Shaping a minibinder against alpha-ribazole phosphatase

The starting design is a 77-residue minibinder that rests its second and third helices against alpha-ribazole phosphatase from Chitinophaga. All structures and outcomes here are computed predictions of the interface, not measurements.

The target, possibly a single domain of the enzyme: MELYFVRHAKPEIAPGTCYGQLDVPLAAGYSAIHDEIFASLGQVDKVYTSPLQRCLLLASHLSAAYVADERLKELNFGEWEGMKWEEIDRALMDHWGAHYISSGPPAGESLQDLVNRLDAFLKDLVVSEKVVIVTHAGVIRAARHLLEGKALNEIMAEKINYGGIYTFNLL

The starting binder: MKLEDLPLEERKKVGKEIIKKYAKKYDETGAAESAMMVYNSSRILVKAAAYENDEKAKKKLIKIGDKYGKKILDELG

Computed backbone of the complex, before any changes:
Amino acid sequence: MELYFVRHAKPEIAPGTCYGQLDVPLAAGYSAIHDEIFASLGQVDKVYTSPLQRCLLLASHLSAAYVADERLKELNFGEWEGMKWEEIDRALMDHWGAHYISSGPPAGESLQDLVNRLDAFLKDLVVSEKVVIVTHAGVIRAARHLLEGKALNEIMAEKINYGGIYTFNLL
Amino acid sequence: MKLEDLPLEERKKVGKEIIKKYAKKYDETGAAESAMMVYNSSRILVKAAAYENDEKAKKKLIKIGDKYGKKILDELG
């Protein structure tokens, strides 16, 4: 099975704003990026997507029969969602920066929580020849860990580009 | 050994080296890890500057931390 993870196009949100699972819209110009992704992927058997609009718009462009799954959402940043950098408590940010694998933002998720829900999604995945997953940067990094064995403390070293396509071969 | 566990003068020297190295690495790669290294080191050095009553160094390090903290938020969305 060829598995393609695709990061959504650039969102419309002020720089330095925490958004995670906040349902932010796409920035202008996303249609051209969606056309390029569609052309690059070619024909696919199944499309799964995060239910957030920045992913749904791409998924609907790729397939009339896409399947939304809550487990494909970005990390839940909890109480920090919608906050600008300047509004976030520095001591809590410092603690999270040092312990983000096992600790989440207040009322949010740890990296391990995200890895666990992606693992559950992958275990439920129906085998097909070519599968596309439209999702977020944190989920793609977690896929590196689950599918390629990259250590959790190393997955932050890779930049995940807007509109980027990341390929994994299973079995 | 953690940066924060070093003696004060060594902590300042090593922390500045980390900031320089990973700020350059972030400019080259855009990777969230590099921004996190700059942020974490700058925050440790803010505490050192505050302990010494060095307001000029403190303000500079806060600005560096804020710059790379915003980049972390942008990279993780």
């Amino acid at each position: 099975m060829e598995l393609y993870f695709v990061r959504h196009a650039k969102p419309e949100i002020a720089p330095g704003t925490c958004y995670g699972q906040l349902d932010v819209p796409l920035a202008a110009g996303y249609s051209a990026i969606h056309d390029e992704i569609f052309a690059s992927l070619g024909q696919v058997d199944k499309v799964y997507t995060s239910p957030l609009q920045r992913c749904l718009l791409l998924a609907s462009h790729l397939s009339a029969a896409y399947v939304a799954d809550e487990r494909l959402k970005e990390l839940n940043f909890g109480e920090w969602e919608g906050m600008k950098w300047e509004e976030i408590d520095r001591a809590l940010m410092d603690h999270w920066g040092a312990h983000y694998i096992s600790s989440g933002p207040p009322a949010g998720e740890s990296l391990q929580d995200l890895v666990n829900r992606l693992d559950a999604f992958l275990k439920d995945l129906v085998v097909s020849e070519k599968v596309v997953i439209v999702t977020h940067a944190g989920v793609i990094r977690a896929a590196r860990h689950l599918l390629e064995g990259k250590a959790l403390n190393e997955i932050m070293a890779e930049k995940i580009n807007y509109g980027g396509i990341y390929t994994f071969n299973l079995l | 050994m953690k940066l924060e566990d070093l003696p004060l003068e060594e902590r300042k020297k090593v922390g500045k080296e980390i900031i320089k190295k990973y700020a350059k690495k972030y400019d080259e790669t855009g990777a969230a890890e590099s921004a996190m290294m700059v942020y974490n080191s700058s925050r440790i050095l803010v505490k050192a500057a505050a302990y010494e009553n060095d307001e000029k160094a403190k303000k500079k390090l806060i600005k560096i931390g804020d710059k790379y903290g915003k980049k972390i938020l942008d990279e993780l969305g």

The binder's second helix runs from backbone hydrogen bonds with target Met156 to a salt bridge with target Asp94. Its third helix lies across target Trp85 and reaches toward target Trp96. Each round makes one or more swaps in the template, meaning the best binder so far.

Round 1. The binder's terminal Gly77 only brushes the target, near Arg7 and Tyr19. What does Gly77Ser do?

Prediction: The effect is positive, and Ser77 joins the template. It sits against target Cys18 and Phe77 and hydrogen bonds to the backbone of target Tyr19 and Gly20, while binder Leu76 leaves target Phe77. A small polar side chain seems to anchor the chain's end.

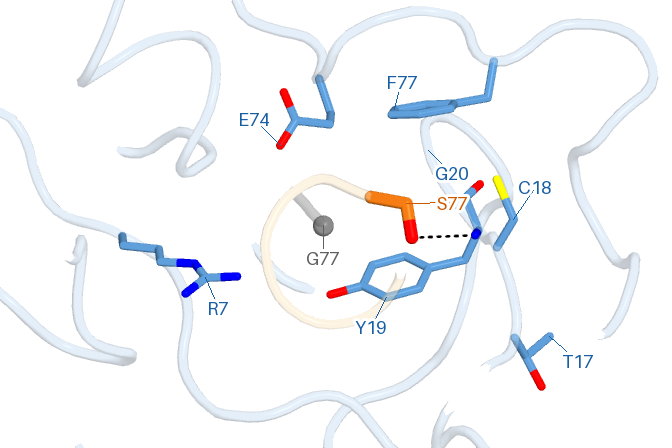
Gly77Ser, with the old residue in gray, the new in orange, and target residues including Cys18, Tyr19, Gly20 and Phe77 in blue. Only one of the repeated predictions is pictured each time, with dashes for its possible hydrogen bonds; some don't hold up in repeat predictions, and the text doesn't count them.

Round 2. Binder Lys70 touches target Gly16 and Trp85 and forms a salt bridge with target Glu86. How does Lys70Glu fare?

Prediction: This swap has a negative effect. Glu70 still touches target Trp85, but puts a like charge beside target Glu86, probably turning attraction into repulsion.

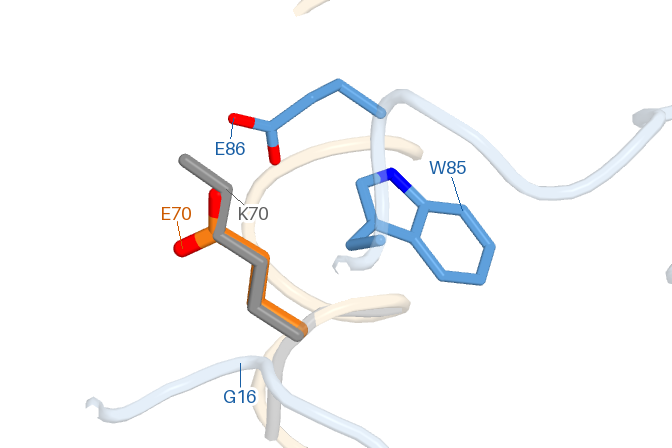
Lys70Glu beside target Gly16, Trp85 and Glu86.

Round 3. Binder Ala31 touches target Ala157, binder Arg43 and Lys70 pair with target Asp94 and Glu86, and binder Leu76 meets target Trp96 and Met156. What comes of Ala31Gly + Arg43Lys + Lys70Ala + Leu76Phe?

Prediction: Together their effect is strongly negative. Lys43 keeps its salt bridge and Phe76 adds target Leu75 and Phe77, but Gly31 hardly meets the target and Ala70 cannot pair with a charge. Those losses may outweigh the added packing, though no single swap can be blamed.

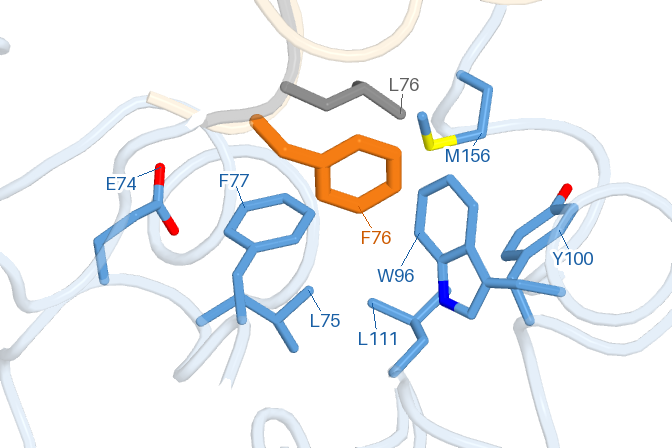
Leu76Phe among target Leu75, Phe77, Trp96 and Met156.

Round 4. Binder Asp66 hydrogen bonds to target Trp85 and pairs with target Arg90. Binder Ile72 touches target Met93, binder Leu73 meets target Cys18, Trp85 and Ile88, and binder Leu76 sits as before. What about Asp66His + Ile72Leu + Leu73Phe + Leu76Phe?

Prediction: A large negative effect follows. Both rings reach additional target residues, but His66 loses the hydrogen bond and salt bridge, and Leu72 finds no lasting contact. Binder Glu75 also trades target Lys159 for Arg141. Added bulk may disturb the polar pairings, but the swaps are not tested separately.

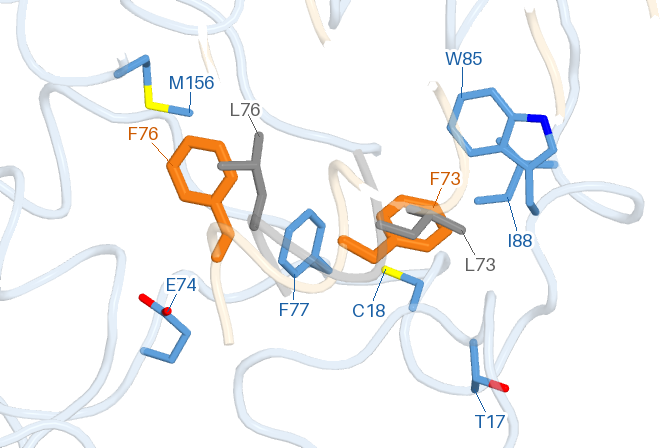
Leu73Phe + Leu76Phe with target Cys18, Phe77, Trp85, Ile88 and Met156.

Round 5. Binder Lys70 still spans target Gly16, Trp85 and Glu86. What happens with a neutral amide, Lys70Asn?

Prediction: The effect is strongly negative. Of those partners, Asn70 keeps only target Trp85. As with glutamate, the missing salt bridge is a likely cause, although the contacts do not explain why the neutral residue costs more.

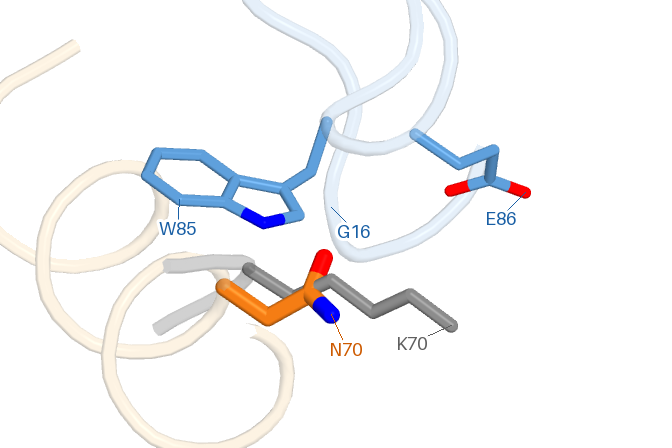
Lys70Asn near target Gly16, Trp85 and Glu86.

Round 6. Binder Glu75 forms a salt bridge with target Lys159, and its backbone hydrogen bonds to target Arg141. Where does Glu75Ala lead?

Prediction: It leads to a large negative effect. The backbone bond survives, but the salt bridge goes, and binder Asp74 lets go of target Pro15 and Gly16. The charged side chain may help position this whole end of the helix.

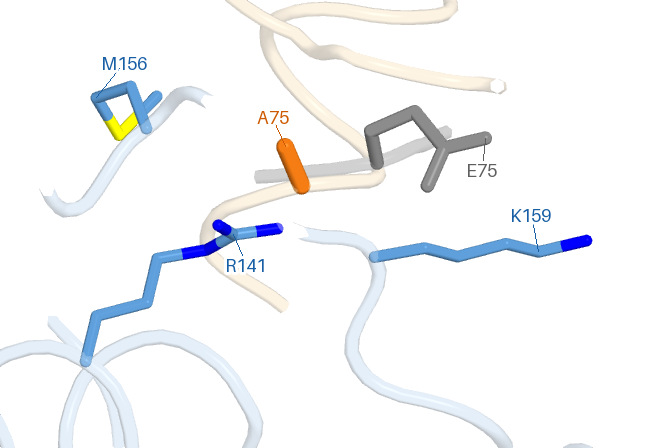
Glu75Ala with target Arg141, Met156 and Lys159.

Round 7. Binder Leu76 nestles against target Trp96 and Met156. How does Leu76Met compare?

Prediction: The effect comes out positive, and Met76 enters the template. It touches the same target residues, while binder Met36, Tyr39 and Ile72 gain packing against target Gly97, Asp94 and Trp96, respectively. In this setting, a flexible, unbranched side chain may let its neighbours settle closer.

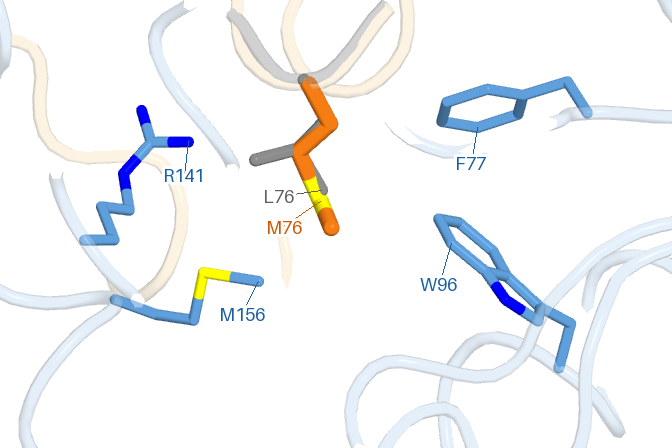
Leu76Met among target Phe77, Trp96, Arg141 and Met156.

Round 8. At the start of the second helix, binder Ala32 shares a backbone hydrogen bond with target Met156. What does Ala32Pro bring?

Prediction: The effect is roughly neutral, so the template keeps alanine. Proline has no backbone NH to donate, and that bond disappears, as does the one from binder Glu75 to target Arg141. The ring's packing against target Arg141 and Met156 perhaps compensates.

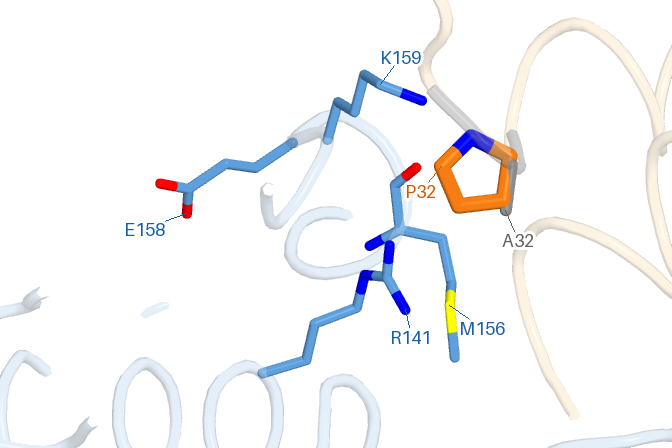
Ala32Pro beside target Arg141 and Met156.

Round 9. Binder Arg43 lies against target Asp94 and forms a salt bridge with it. What follows from Arg43Tyr?

Prediction: Its effect is strongly negative. Tyr43 leans on target Arg90 instead, and this contact apparently cannot replace the charge pair.

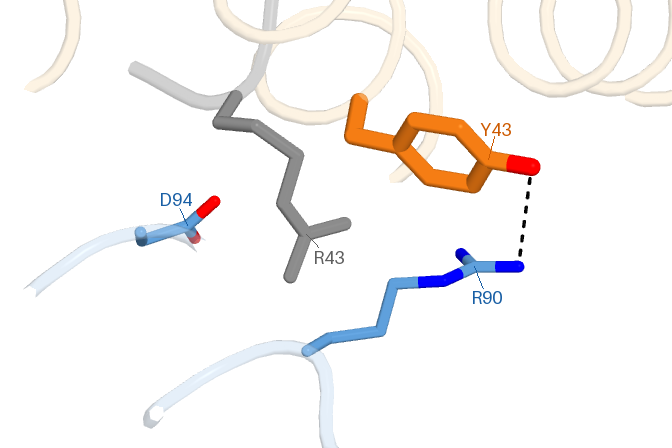
Arg43Tyr with target Arg90 and Asp94.

Round 10. Binder Ser77 contacts target Cys18, Tyr19, Gly20 and Phe77. With binder Met76 in place, what does Ser77Gly do?

Prediction: Returning to glycine has a negative effect. Gly77 makes a backbone hydrogen bond to target Arg7 but gives up the serine's contacts, supporting the idea that serine anchors the terminus.

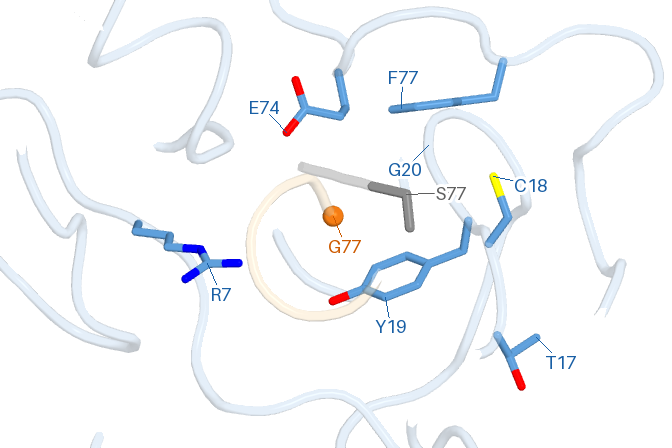
Ser77Gly near target Arg7, Cys18, Tyr19, Gly20 and Phe77.

Round 11. Binder Asp74 touches target Pro15 and hydrogen bonds to the backbone of target Gly16, while binder Arg43, Met76 and Ser77 hold the contacts just described. How does Arg43Lys + Asp74Glu + Met76Tyr + Ser77Asn fare?

Prediction: The combined effect is strongly negative, and the binder cannot be placed reliably. Enlarging three residues near the terminus might crowd it, but there are no trustworthy contacts to show this.

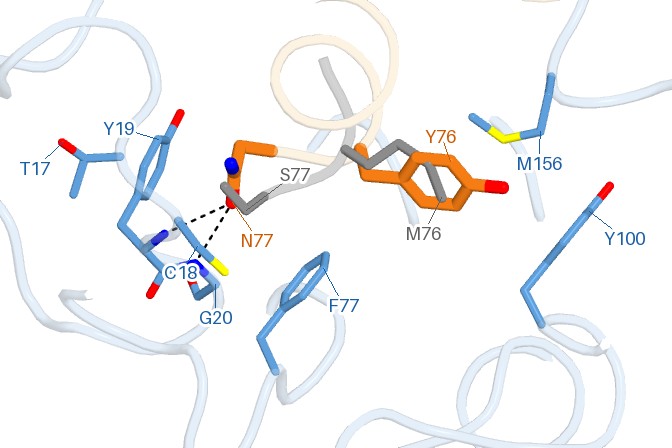
Met76Tyr + Ser77Asn with target Cys18, Tyr19, Phe77, Tyr100 and Met156.

Round 12. Binder Leu73 sits among target Cys18, Trp85 and Ile88. What is the result of Leu73Lys?

Prediction: This single swap has a large negative effect and leaves the binding arrangement uncertain. A plausible reason is the cost of taking a charge out of water and into a hydrophobic patch.

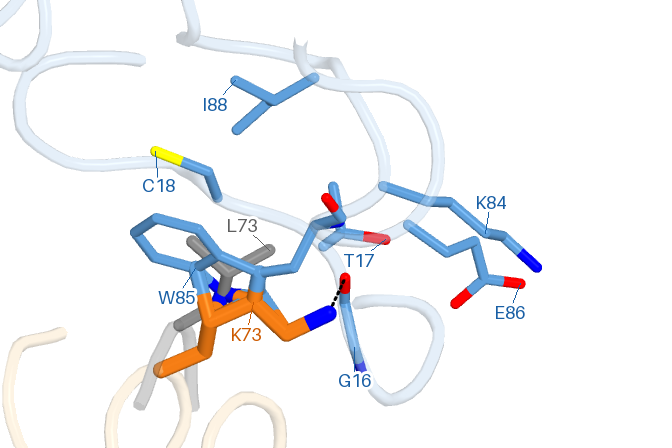
Leu73Lys near target Cys18, Trp85 and Ile88.

Round 13. Binder Glu75 pairs with target Lys159 and bonds through its backbone to target Arg141. What about Glu75Arg?

Prediction: The effect is strongly negative. Arg75 keeps the backbone bond but brings positive charge close to both target residues. Since alanine also keeps that bond and fares badly, the acidic side chain appears to be what matters.

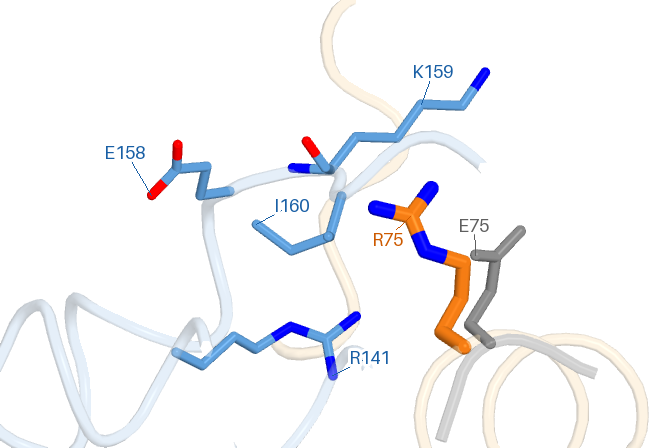
Glu75Arg beside target Arg141 and Lys159.

Round 14. Binder Ala31 touches target Ala157, and binder Asn40 grazes target Gly97 and Ala98. Binder Arg43 holds target Asp94, and binder Asp66 holds target Trp85 and Arg90. What comes of Ala31Gln + Asn40Tyr + Arg43Trp + Asp66Val?

Prediction: A strongly negative effect emerges, with no dependable placement of the binder. Removing salt bridges while adding bulky rings could be responsible, but each swap's share is unknown.

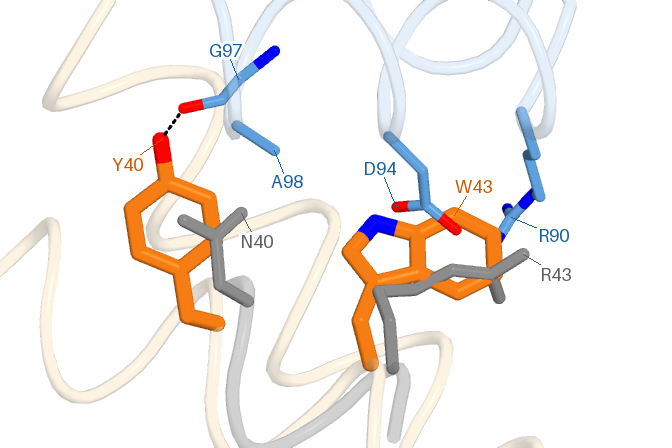
Asn40Tyr + Arg43Trp with target Arg90, Asp94, Gly97 and Ala98.

Round 15. Binder Arg43 and Lys70 pair with target Asp94 and Glu86, binder Leu73 covers the patch around target Trp85, and binder Asp74 meets target Pro15 and Gly16. What does Arg43Met + Lys70Leu + Leu73Asn + Asp74Gln do?

Prediction: The effect is large and negative, and the binder shifts. Met43 now touches target Glu86, Leu70 meets target Pro15, Asn73 bonds to the backbone of target Ala14, Gly16 and Thr17, and Gln74 reaches target Arg7 and Tyr162. Binder Ala31 and Glu33 lose target Ala157 and Met156, respectively. The new contacts seem a poor substitute for the original seating.

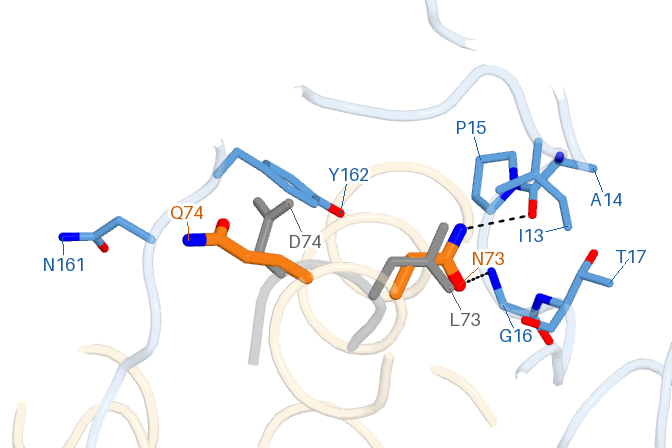
Leu73Asn + Asp74Gln near target Ala14, Pro15, Gly16, Thr17 and Tyr162, with the old binder overlaid on the new pose.

Round 16. Binder Ala31, in the loop before the second helix, rests on target Ala157. How does Ala31Lys compare?

Prediction: Lysine has a strongly negative effect. It still touches target Ala157, while binder Ile72 and Glu75 lose packing against target Met93 and Lys159. These modest changes do not clearly explain so large a drop.

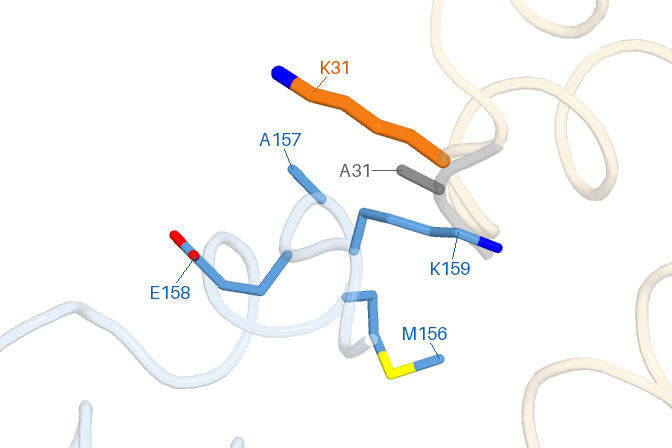
Ala31Lys beside target Met156, Ala157, Glu158 and Lys159.

Round 17. Binder Ala32 bonds to target Met156, and binder Met76 touches target Trp96 and Met156. Binder Asn40 only skims target Gly97 and Ala98, as binder Gly65 does target Trp85. What follows from Ala32Pro + Asn40Arg + Gly65Ser + Met76Leu?

Prediction: The effect is positive, and all four swaps enter the template. Pro32 rests on target Arg141, Leu76 keeps methionine's partners, and Arg40 and Ser65 scarcely reach the target. Binder Met36 gains target Met156, while the packing added in round 7 is lost. The contacts do not explain the gain, and no swap can take the credit: proline alone is neutral, and leucine trails methionine in the earlier setting.

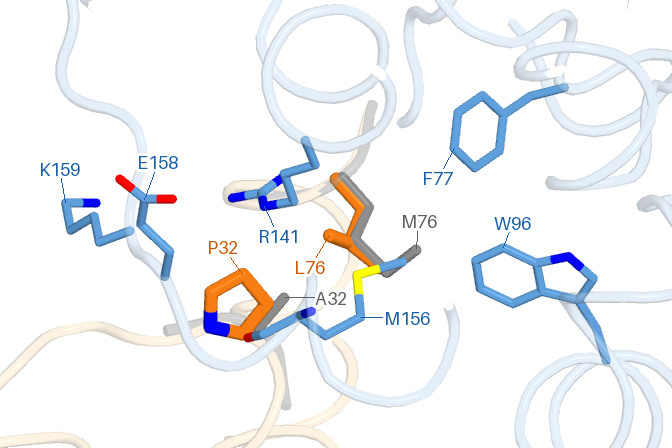
Ala32Pro + Met76Leu with target Phe77, Trp96, Arg141 and Met156.

Round 18. Binder Ser77 touches target Cys18 and Phe77 and bonds to the backbone of target Tyr19 and Gly20. What does Ser77Asp bring?

Prediction: It brings a negative effect, so serine stays. Asp77 hydrogen bonds to target Arg7, Tyr19 and Gly20 but leaves target Phe77, and binder Leu73 loses target Cys18. Tucking in an extra charge may cost more than the bonds return.

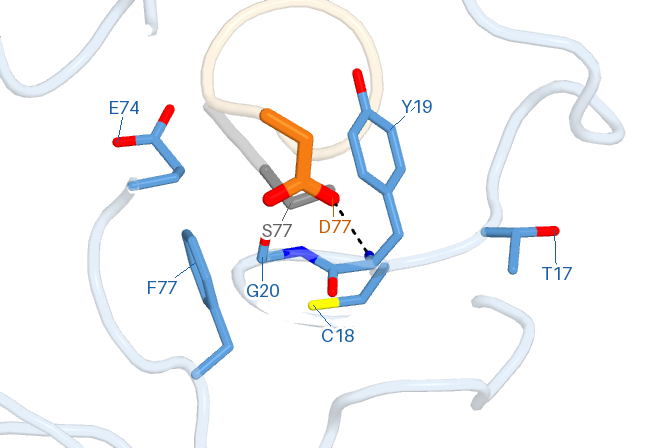
Ser77Asp among target Cys18, Tyr19, Gly20, Glu74 and Phe77.

The best design overall is the template from round 17, whose predicted interface is confident and far better than the starting one. It carries Ala32Pro + Asn40Arg + Gly65Ser + Gly77Ser, with position 76 back at leucine.

The final binder: MKLEDLPLEERKKVGKEIIKKYAKKYDETGAPESAMMVYRSSRILVKAAAYENDEKAKKKLIKISDKYGKKILDELS

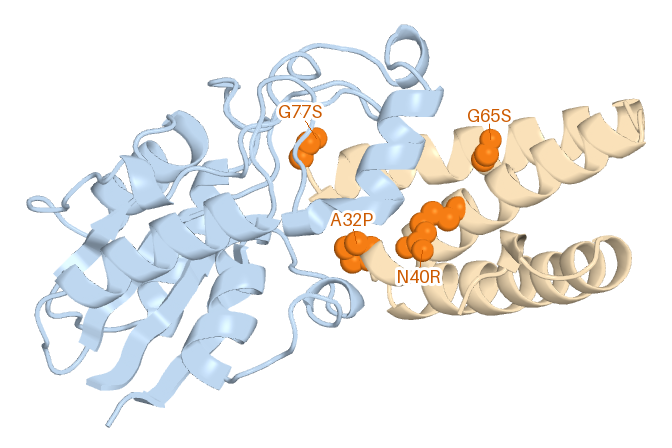
The whole final complex, with the target in pale blue, the binder in pale orange, and side chains that differ from the start as orange spheres.

What does this target want from a binder? The predictions favor a hydrophobic centre of moderate size: binder Leu73 against target Cys18, Trp85 and Ile88, and leucine or methionine at binder position 76 against target Trp96 and Met156. Binder Glu33, Met36 and Tyr39 supply further contacts, though they are never varied.

Around that centre, the predictions favor complementary charges, with binder Arg43 facing target Asp94, binder Lys70 facing target Glu86, and binder Glu75 facing target Lys159. Single swaps support each pair, whereas the hydrogen bonds of binder Asp66 and Asp74 are probed only in combinations. At binder position 77, small, neutral serine is preferred to glycine or aspartate for engaging the backbone of target Tyr19 and Gly20. Binder Pro32, Arg40 and Ser65 are favored only as part of a group.

The predictions disfavor removing or reversing the paired charges, placing lysine at binder position 31 or 73, and every tested combination that adds aromatic bulk, even where the rings touch more of the target.